Side chain edits in a nanobody against a Streptomyces NTF2 family protein

The target was a nuclear transport factor 2 (NTF2) family protein from Streptomyces.

Target sequence: MTITADSVRTLERTRIQAMLANDVTCLRTLISPQCSYVHTTGRLDTGESYLASLGDGLFRYEDLSVSDQSVTLQAATAVVVYRLSARIVIDAEPVVSESRCTAVWAERHDSIQVIAFQATPVKP

Starting nanobody, numbered sequentially rather than by an antibody scheme: QLQLVESGGGLVQAGGSMRLSCAASGTLFIDVMGWHRQAPGKQRELVARIYDGRPNYDDSVKGRFTISRDNTKNTVYLQMNSLKVEDTAVYYCAAIILDGGLRRYWGQGTQVTVSS

Predicted complex (target, then binder):
Amino acid sequence: MTITADSVRTLERTRIQAMLANDVTCLRTLISPQCSYVHTTGRLDTGESYLASLGDGLFRYEDLSVSDQSVTLQAATAVVVYRLSARIVIDAEPVVSESRCTAVWAERHDSIQVIAFQATPVKP
Amino acid sequence: QLQLVESGGGLVQAGGSMRLSCAASGTLFIDVMGWHRQAPGKQRELVARIYDGRPNYDDSVKGRFTISRDNTKNTVYLQMNSLKVEDTAVYYCAAIILDGGLRRYWGQGTQVTVSS
């Protein structure tokens, strides 16, 4: 598969919707198991451990709102930057966060996957 | 292994103010800190949480209570203003660590009594 700005925007929409739906099967197709996944708190997961946590119900996305999205293509990669407002349920109660996120998508053999993700908290 | 120690409870007249503190032992990073309360005969319920510097409040306390956190001391605070008799409860500090699983910790609880 070949990365384009349109395909990456579609993939990011799909990833956000899968997060909201707790669709780990879908997310597994979009996130490399070896992805470096850095949360707003600085906690580091792999793609595998992030998806395991989501599938085990350690947290659940209740609301996600994406704004200010930009896509930069570089060879077989795309760098997607956006602002994310999130309401997340942890231990049956909500928390909220606001972050600036970077997702790096890369062409794999027959797929396009996130290989790095980092969220940086936006100060109030 | 994490211990939470509350302080600051006691007796206060309605309309008054009180500040609760909760210190966590050790140097482990704590993802969520917060406060719950349990009134006599009621279930323990969320009062406020703080995650990544952003608070979330139960509707019954919005505008009256303020949660804050000092990460350098692993300490969470609850400033309670405009206290009402219905705020009378045992207040429990809570901490959540998301490190390969969800681990929840509670403090011993501190009594807050609001008299009319």

All structures and binding outcomes here were predicted by a model, and none was measured in an experiment.

The first variant carried L102Y in CDR3, where the binder's Leu102 rested against target Asp91. When introduced into this binder, the edit impaired predicted binding. Tyr102 hydrogen-bonded to Asp91 and reached target Leu58, but binder Val32 lost target Val95, and binder Leu98 lost its backbone hydrogen bond to target Arg43. Those losses may have outweighed the gains, and the starting design remained the current lead.

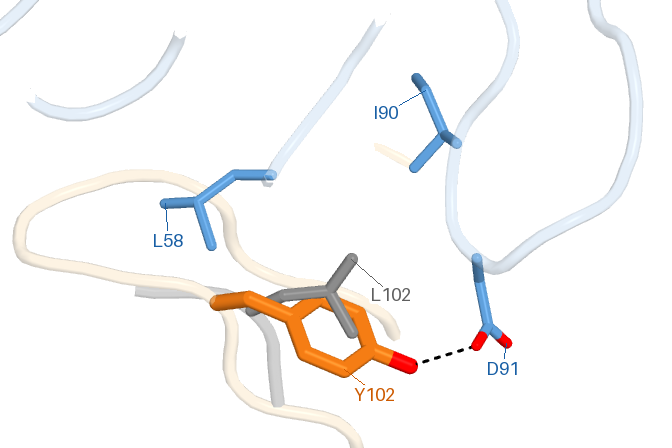
L102Y, with the old side chain in gray, the new one in orange, and target Leu58, Ile90 and Asp91 in blue. Dashes in these pictures mark polar contacts in a single prediction; a bond that most other predictions lack is treated as absent in the text.

D52L replaced a CDR2 aspartate that hydrogen-bonded to target Thr40 and touched Pro121. The model said the edit left the interface about as strong as before. Leu52 lay against target Thr40 and Thr41, perhaps trading a polar contact for nonpolar packing of similar worth. The edit was not kept.

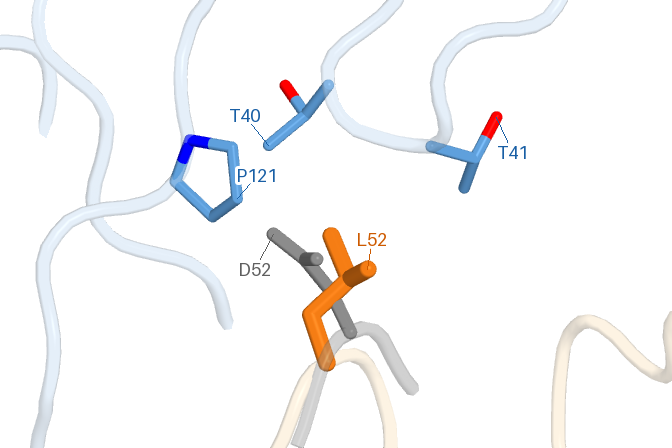
D52L beside target Thr40, Thr41 and Pro121.

Y51E changed the CDR2 tyrosine that contacted target Thr41, Ile90, Val95 and Ser97. This aromatic-to-acidic edit greatly weakened predicted binding. The model could not place the binder reliably, probably because a charged carboxylate was a poor substitute for a ring covering a largely nonpolar surface.

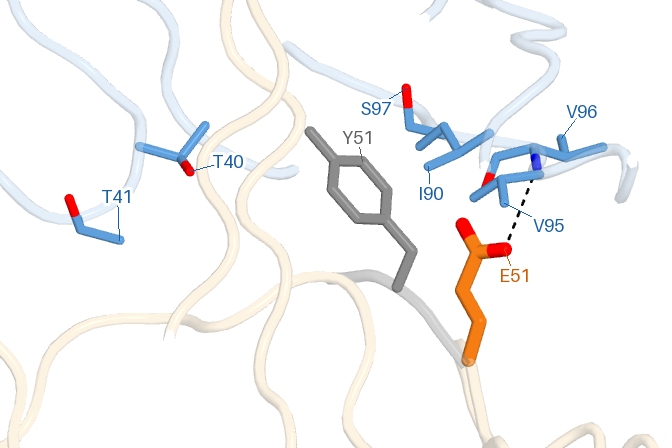
Y51E among target Thr41, Ile90, Val95 and Ser97.

R54F altered a CDR2 arginine that lay along target Val96, Ser97, Glu98 and Pro124 and hydrogen-bonded to the Val122 backbone. In this mutant, predicted binding was roughly preserved. Phe54 had the same packing partners without the hydrogen bond, suggesting that neither the bond nor the charge contributed much overall. The current lead did not change.

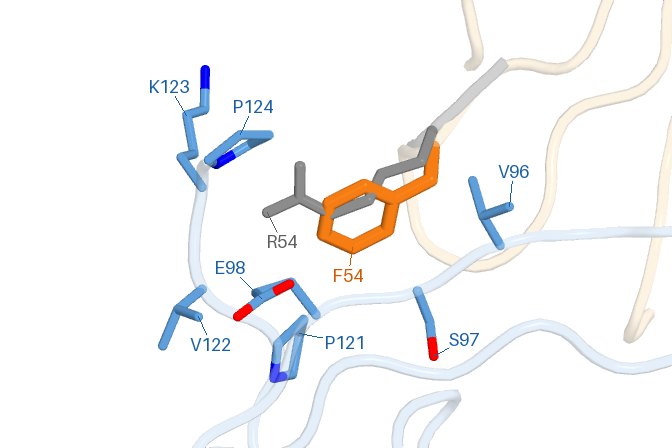
R54F near target Val96, Ser97, Glu98, Val122 and Pro124.

L102V shortened the CDR3 leucine next to target Asp91. In comparison to the current lead, this binder showed a loss of predicted affinity. Val102 touched target Leu58 and Asp91, while binder Asp52 lost its hydrogen bond to target Thr40. As with tyrosine here, binder Val32 parted from target Val95, so leucine may have helped the other loops sit properly.

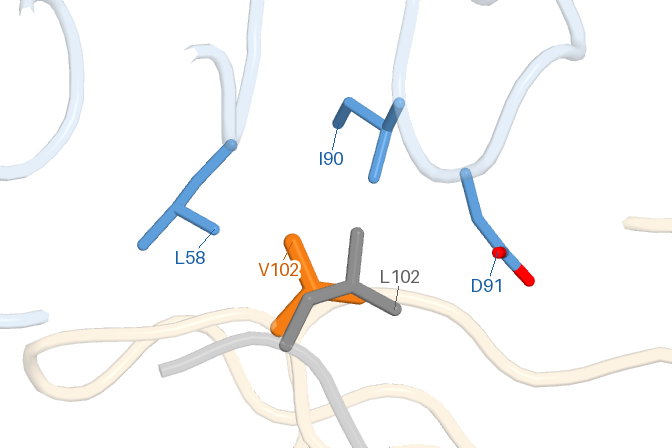
L102V with target Leu58, Ile90 and Asp91.

L98E replaced the CDR3 leucine that leaned on target Arg43 and Ile90 and hydrogen-bonded to Arg43 through its backbone. Against the target, the variant was predicted to perform far worse than the current lead. No dependable bound arrangement emerged. Despite the nearby arginine, putting a charge against Ile90 was probably too costly.

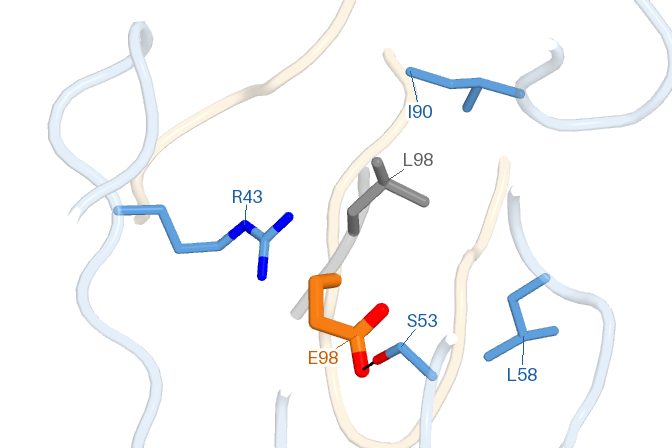
L98E near target Arg43, Leu58 and Ile90.

D31Q changed the CDR1 aspartate that formed a salt bridge with target Arg43. Once introduced, the edit severely impaired computed binding, and the binder's placement became uncertain. Glutamine can form hydrogen bonds but is neutral, which pointed to the missing charge as the cause.

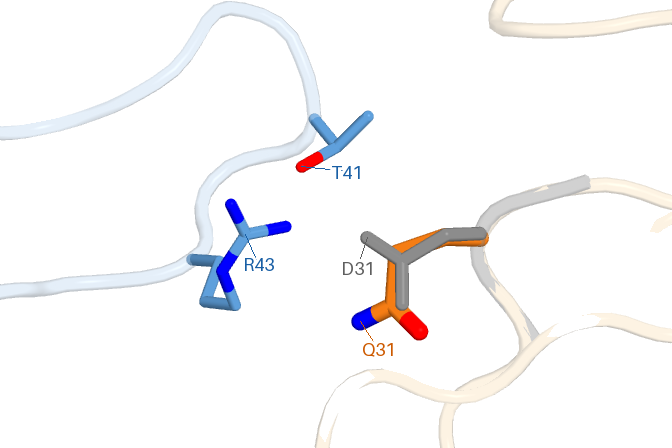
D31Q, laid onto the earlier design's pose, with target Thr41 and Arg43.

R104N exchanged the CDR3 arginine that made a salt bridge with target Asp91. According to the model, the edit weakened the interface greatly, leaving no trustworthy complex. Asparagine presumably lacked both the reach and the charge to pair with Asp91.

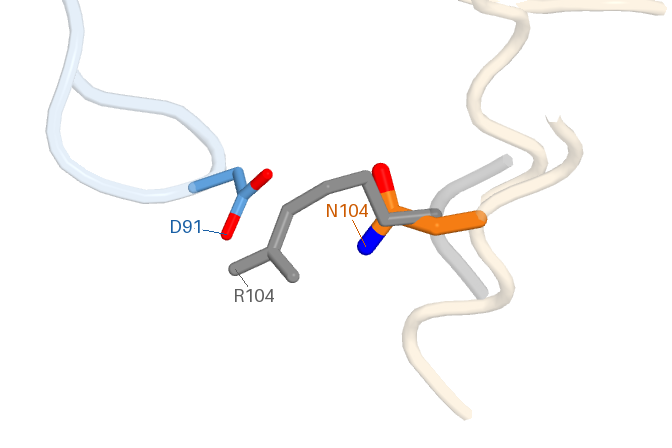
R104N and target Asp91.

R104G put glycine in place of that same partner of target Asp91. This side chain removal in the binder sharply weakened predicted binding, and again no pose was convincing. Similar results from two different replacements suggested that the salt bridge itself mattered.

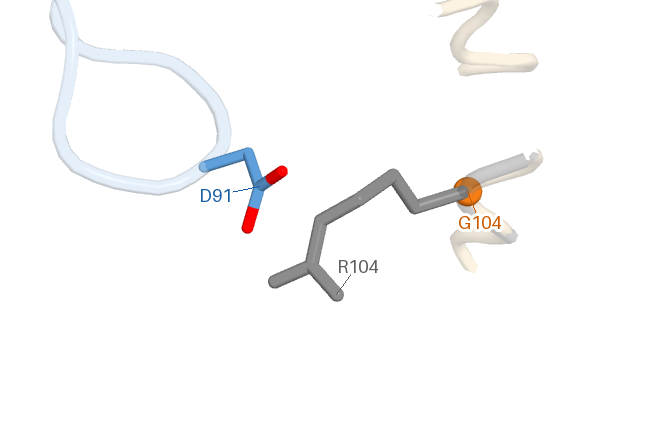
R104G, laid onto the earlier design's pose, with target Asp91.

D31G substituted glycine for the CDR1 aspartate paired with target Arg43. The mutant's modelled binding was greatly diminished, and its position on the target was unresolved. Glycine may have loosened the loop, but the simplest explanation, shared with glutamine, was loss of the charge pair.

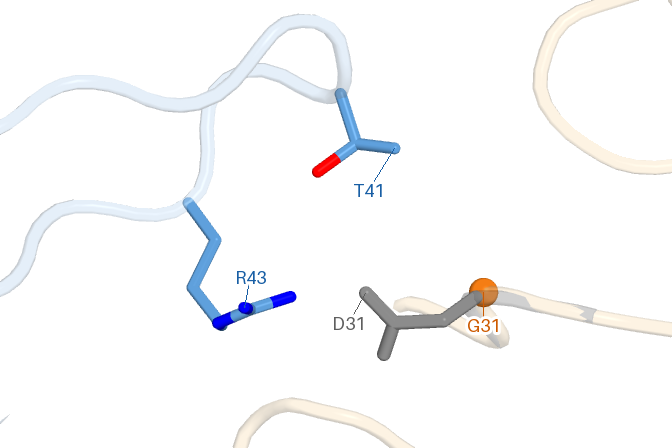
D31G, laid onto the earlier design's pose, with target Thr41 and Arg43.

V32I added one carbon to the CDR1 valine that touched target Ile90 and Val95. Compared with the current lead, still the starting design, the binder lost predicted affinity. Ile32 met only Ile90, while binder Tyr51 lost target Ser97 and binder Ile96 lost target Ile90. The extra bulk seemed to unsettle a closely fitted cluster.

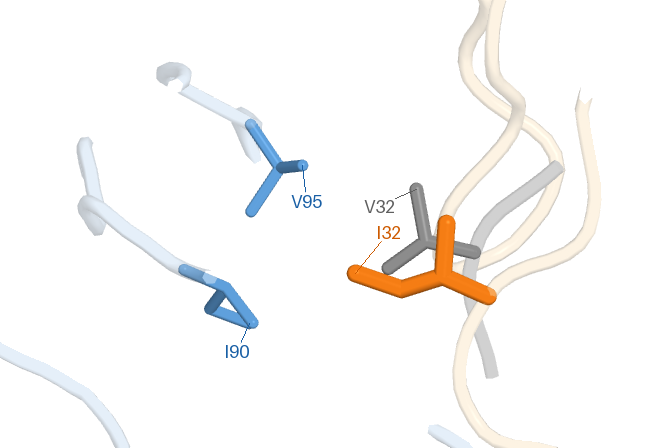
V32I beside target Ile90 and Val95.

N56Y replaced a CDR2 asparagine that only grazed target Arg87 and Pro94. Against the target, this variant performed better in the prediction than the current lead. Tyr56 lay against both residues and hydrogen-bonded to Arg87, its longer side chain apparently spanning a gap that asparagine had left open. N56Y was carried forward.

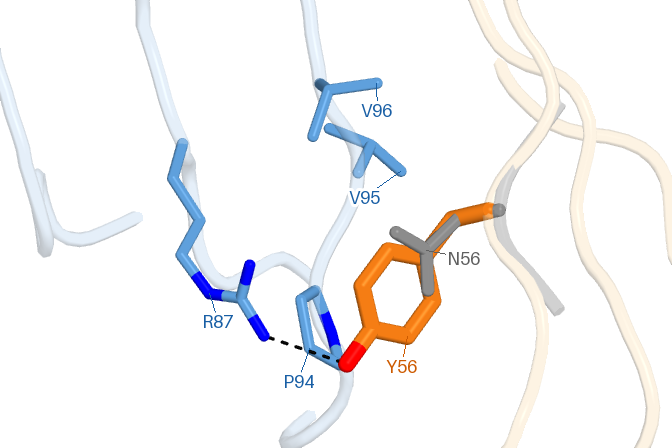
N56Y with target Arg87, Pro94, Val95 and Val96.

L98A trimmed the CDR3 leucine, which in the current lead contacted target Arg43 and Ile90. Introduced into this binder, the edit strongly impaired predicted binding. Ala98 touched Arg43 and made a backbone hydrogen bond to it, but fell short of Ile90. That nonpolar contact was probably a major part of leucine's contribution.

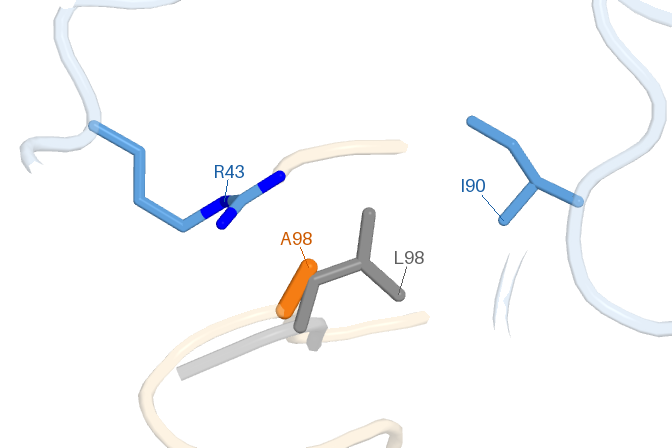
L98A with target Arg43 and Ile90.

L98Q placed a polar amide at the same site, where leucine met target Arg43 and Ile90. The model said the edit weakened the interface. Gln98 retained both contacts and added the backbone hydrogen bond to Arg43. Its penalty was milder than those of alanine and glutamate, suggesting that the site needed reach and also preferred a nonpolar side chain.

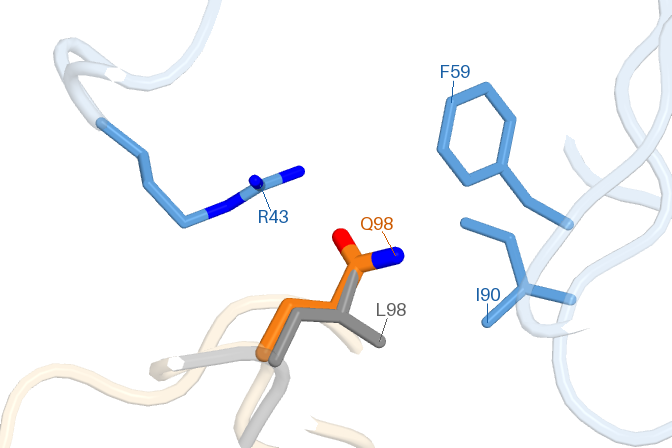
L98Q near target Arg43, Phe59 and Ile90.

D52W changed the CDR2 aspartate that hydrogen-bonded to target Thr40 and sat against Pro121. This acidic-to-aromatic edit greatly weakened computed binding. Trp52 touched target Thr40 and Thr41, while binder Tyr51 lost target Ile90 and binder Leu98 lost target Arg43. Since leucine had been tolerated here, the size of the indole was the likelier problem than the loss of charge.

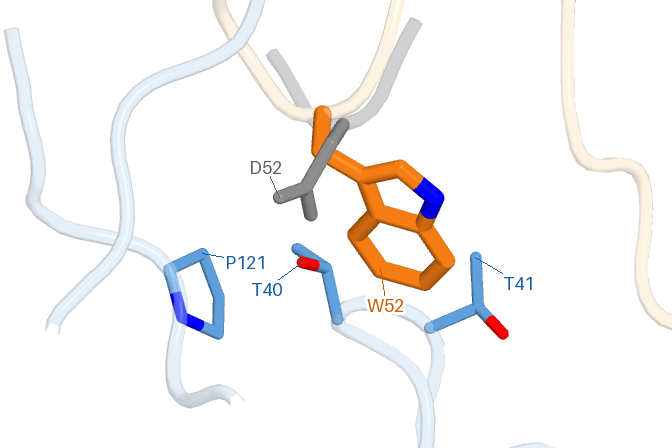
D52W beside target Thr40, Thr41 and Pro121.

R54S shortened the CDR2 arginine that spanned target Val96, Ser97, Glu98 and Pro124 and bonded to the Val122 backbone. In this mutant, predicted binding was enhanced. Ser54 touched only Val96. Across the interface, binder Phe29 gained target Gly42 and Arg43, and binder Asp31 also packed against Arg43, although binder Tyr56 and Leu98 each lost some packing. A small residue may have allowed CDR1 to settle closer than arginine or phenylalanine did. R54S joined N56Y in the current lead.

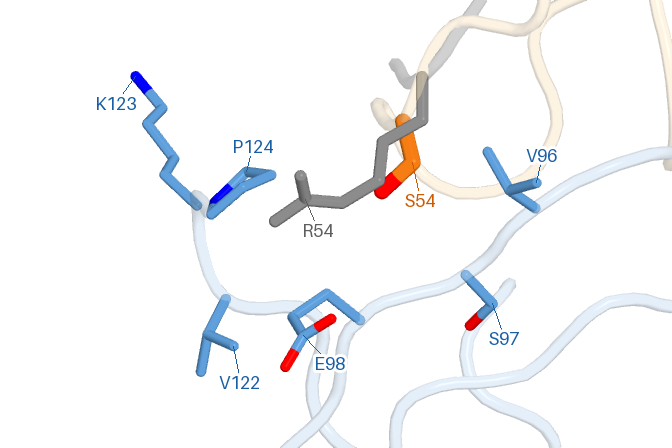
R54S near target Val96, Ser97, Glu98, Val122 and Pro124.

D52A replaced the CDR2 aspartate, which by now hydrogen-bonded to target Thr40 and Ser97 and touched Pro121. In comparison to the current lead, the binder showed a gain in predicted affinity. Ala52 fitted against target Thr40 and Thr41, and binder Tyr51 exchanged target Thr40 for Ile88. Alanine plausibly avoided burying a charge without adding the bulk of leucine or tryptophan, though those had been tried before R54S. The edit was kept.

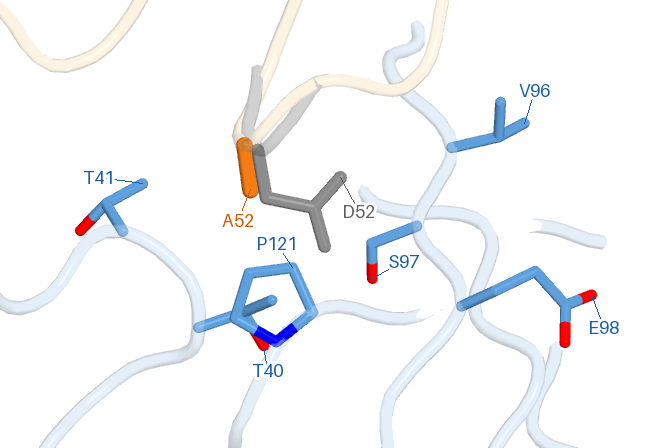
D52A among target Thr40, Thr41, Ser97 and Pro121.

G101W put tryptophan at a CDR3 glycine that just brushed target Leu58. Against the target, the variant was predicted to perform about on par with the current lead. Trp101 likewise made only glancing contact with Leu58, so the ring apparently found little to engage. It was not carried forward.

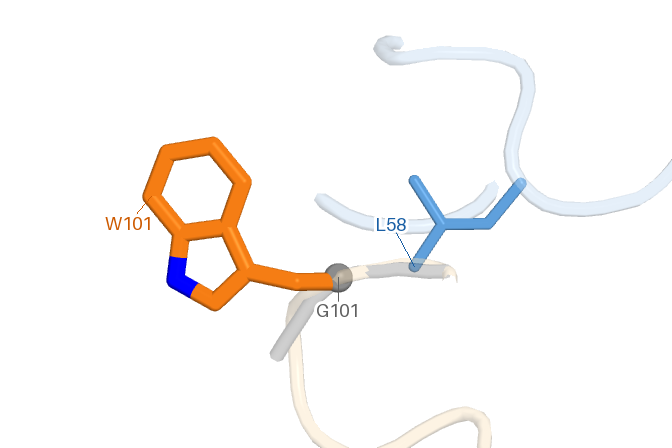
G101W and target Leu58.

The best design overall combined N56Y, R54S and D52A. Its predicted binding was far better than that of the starting design, and its interface was modelled with confidence.

Final sequence: QLQLVESGGGLVQAGGSMRLSCAASGTLFIDVMGWHRQAPGKQRELVARIYAGSPYYDDSVKGRFTISRDNTKNTVYLQMNSLKVEDTAVYYCAAIILDGGLRRYWGQGTQVTVSS

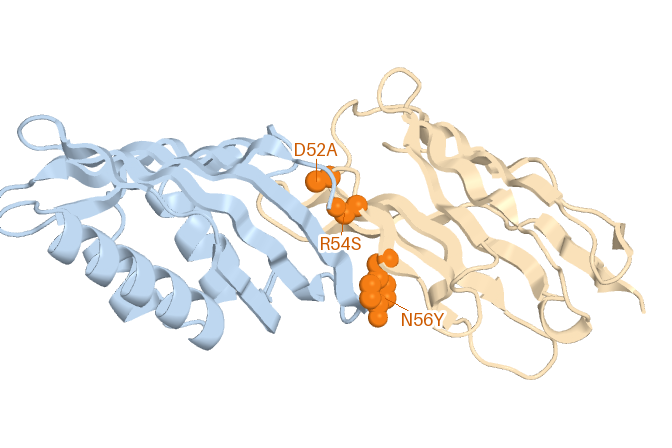
The whole final complex, with the target in pale blue, the binder in pale orange, and side chains that differ from the start as orange spheres.

For this target, the predictions favored nonpolar packing around its Ile90 and Val95, supported by charge pairs. The binder did best with aromatic Tyr51, compact Val32 and hydrophobic Leu98 over that patch, acidic Asp31 facing target Arg43, and basic Arg104 facing target Asp91. In the final model, binder Arg49 also hydrogen-bonded to the backbone of target Ile90 and Glu93, and binder Asp99 paired with target Arg43, but no edit tested either position.

Around that core, the predictions favored small side chains at binder positions 52 and 54, leucine at 102, and tyrosine at 56, which in the final model rested on target Pro94 without its earlier bond to Arg87. They argued against neutralizing binder Asp31 or Arg104, placing an acid at 51 or 98, making 98 short or polar, and crowding the interface with isoleucine at 32 or tryptophan at 52.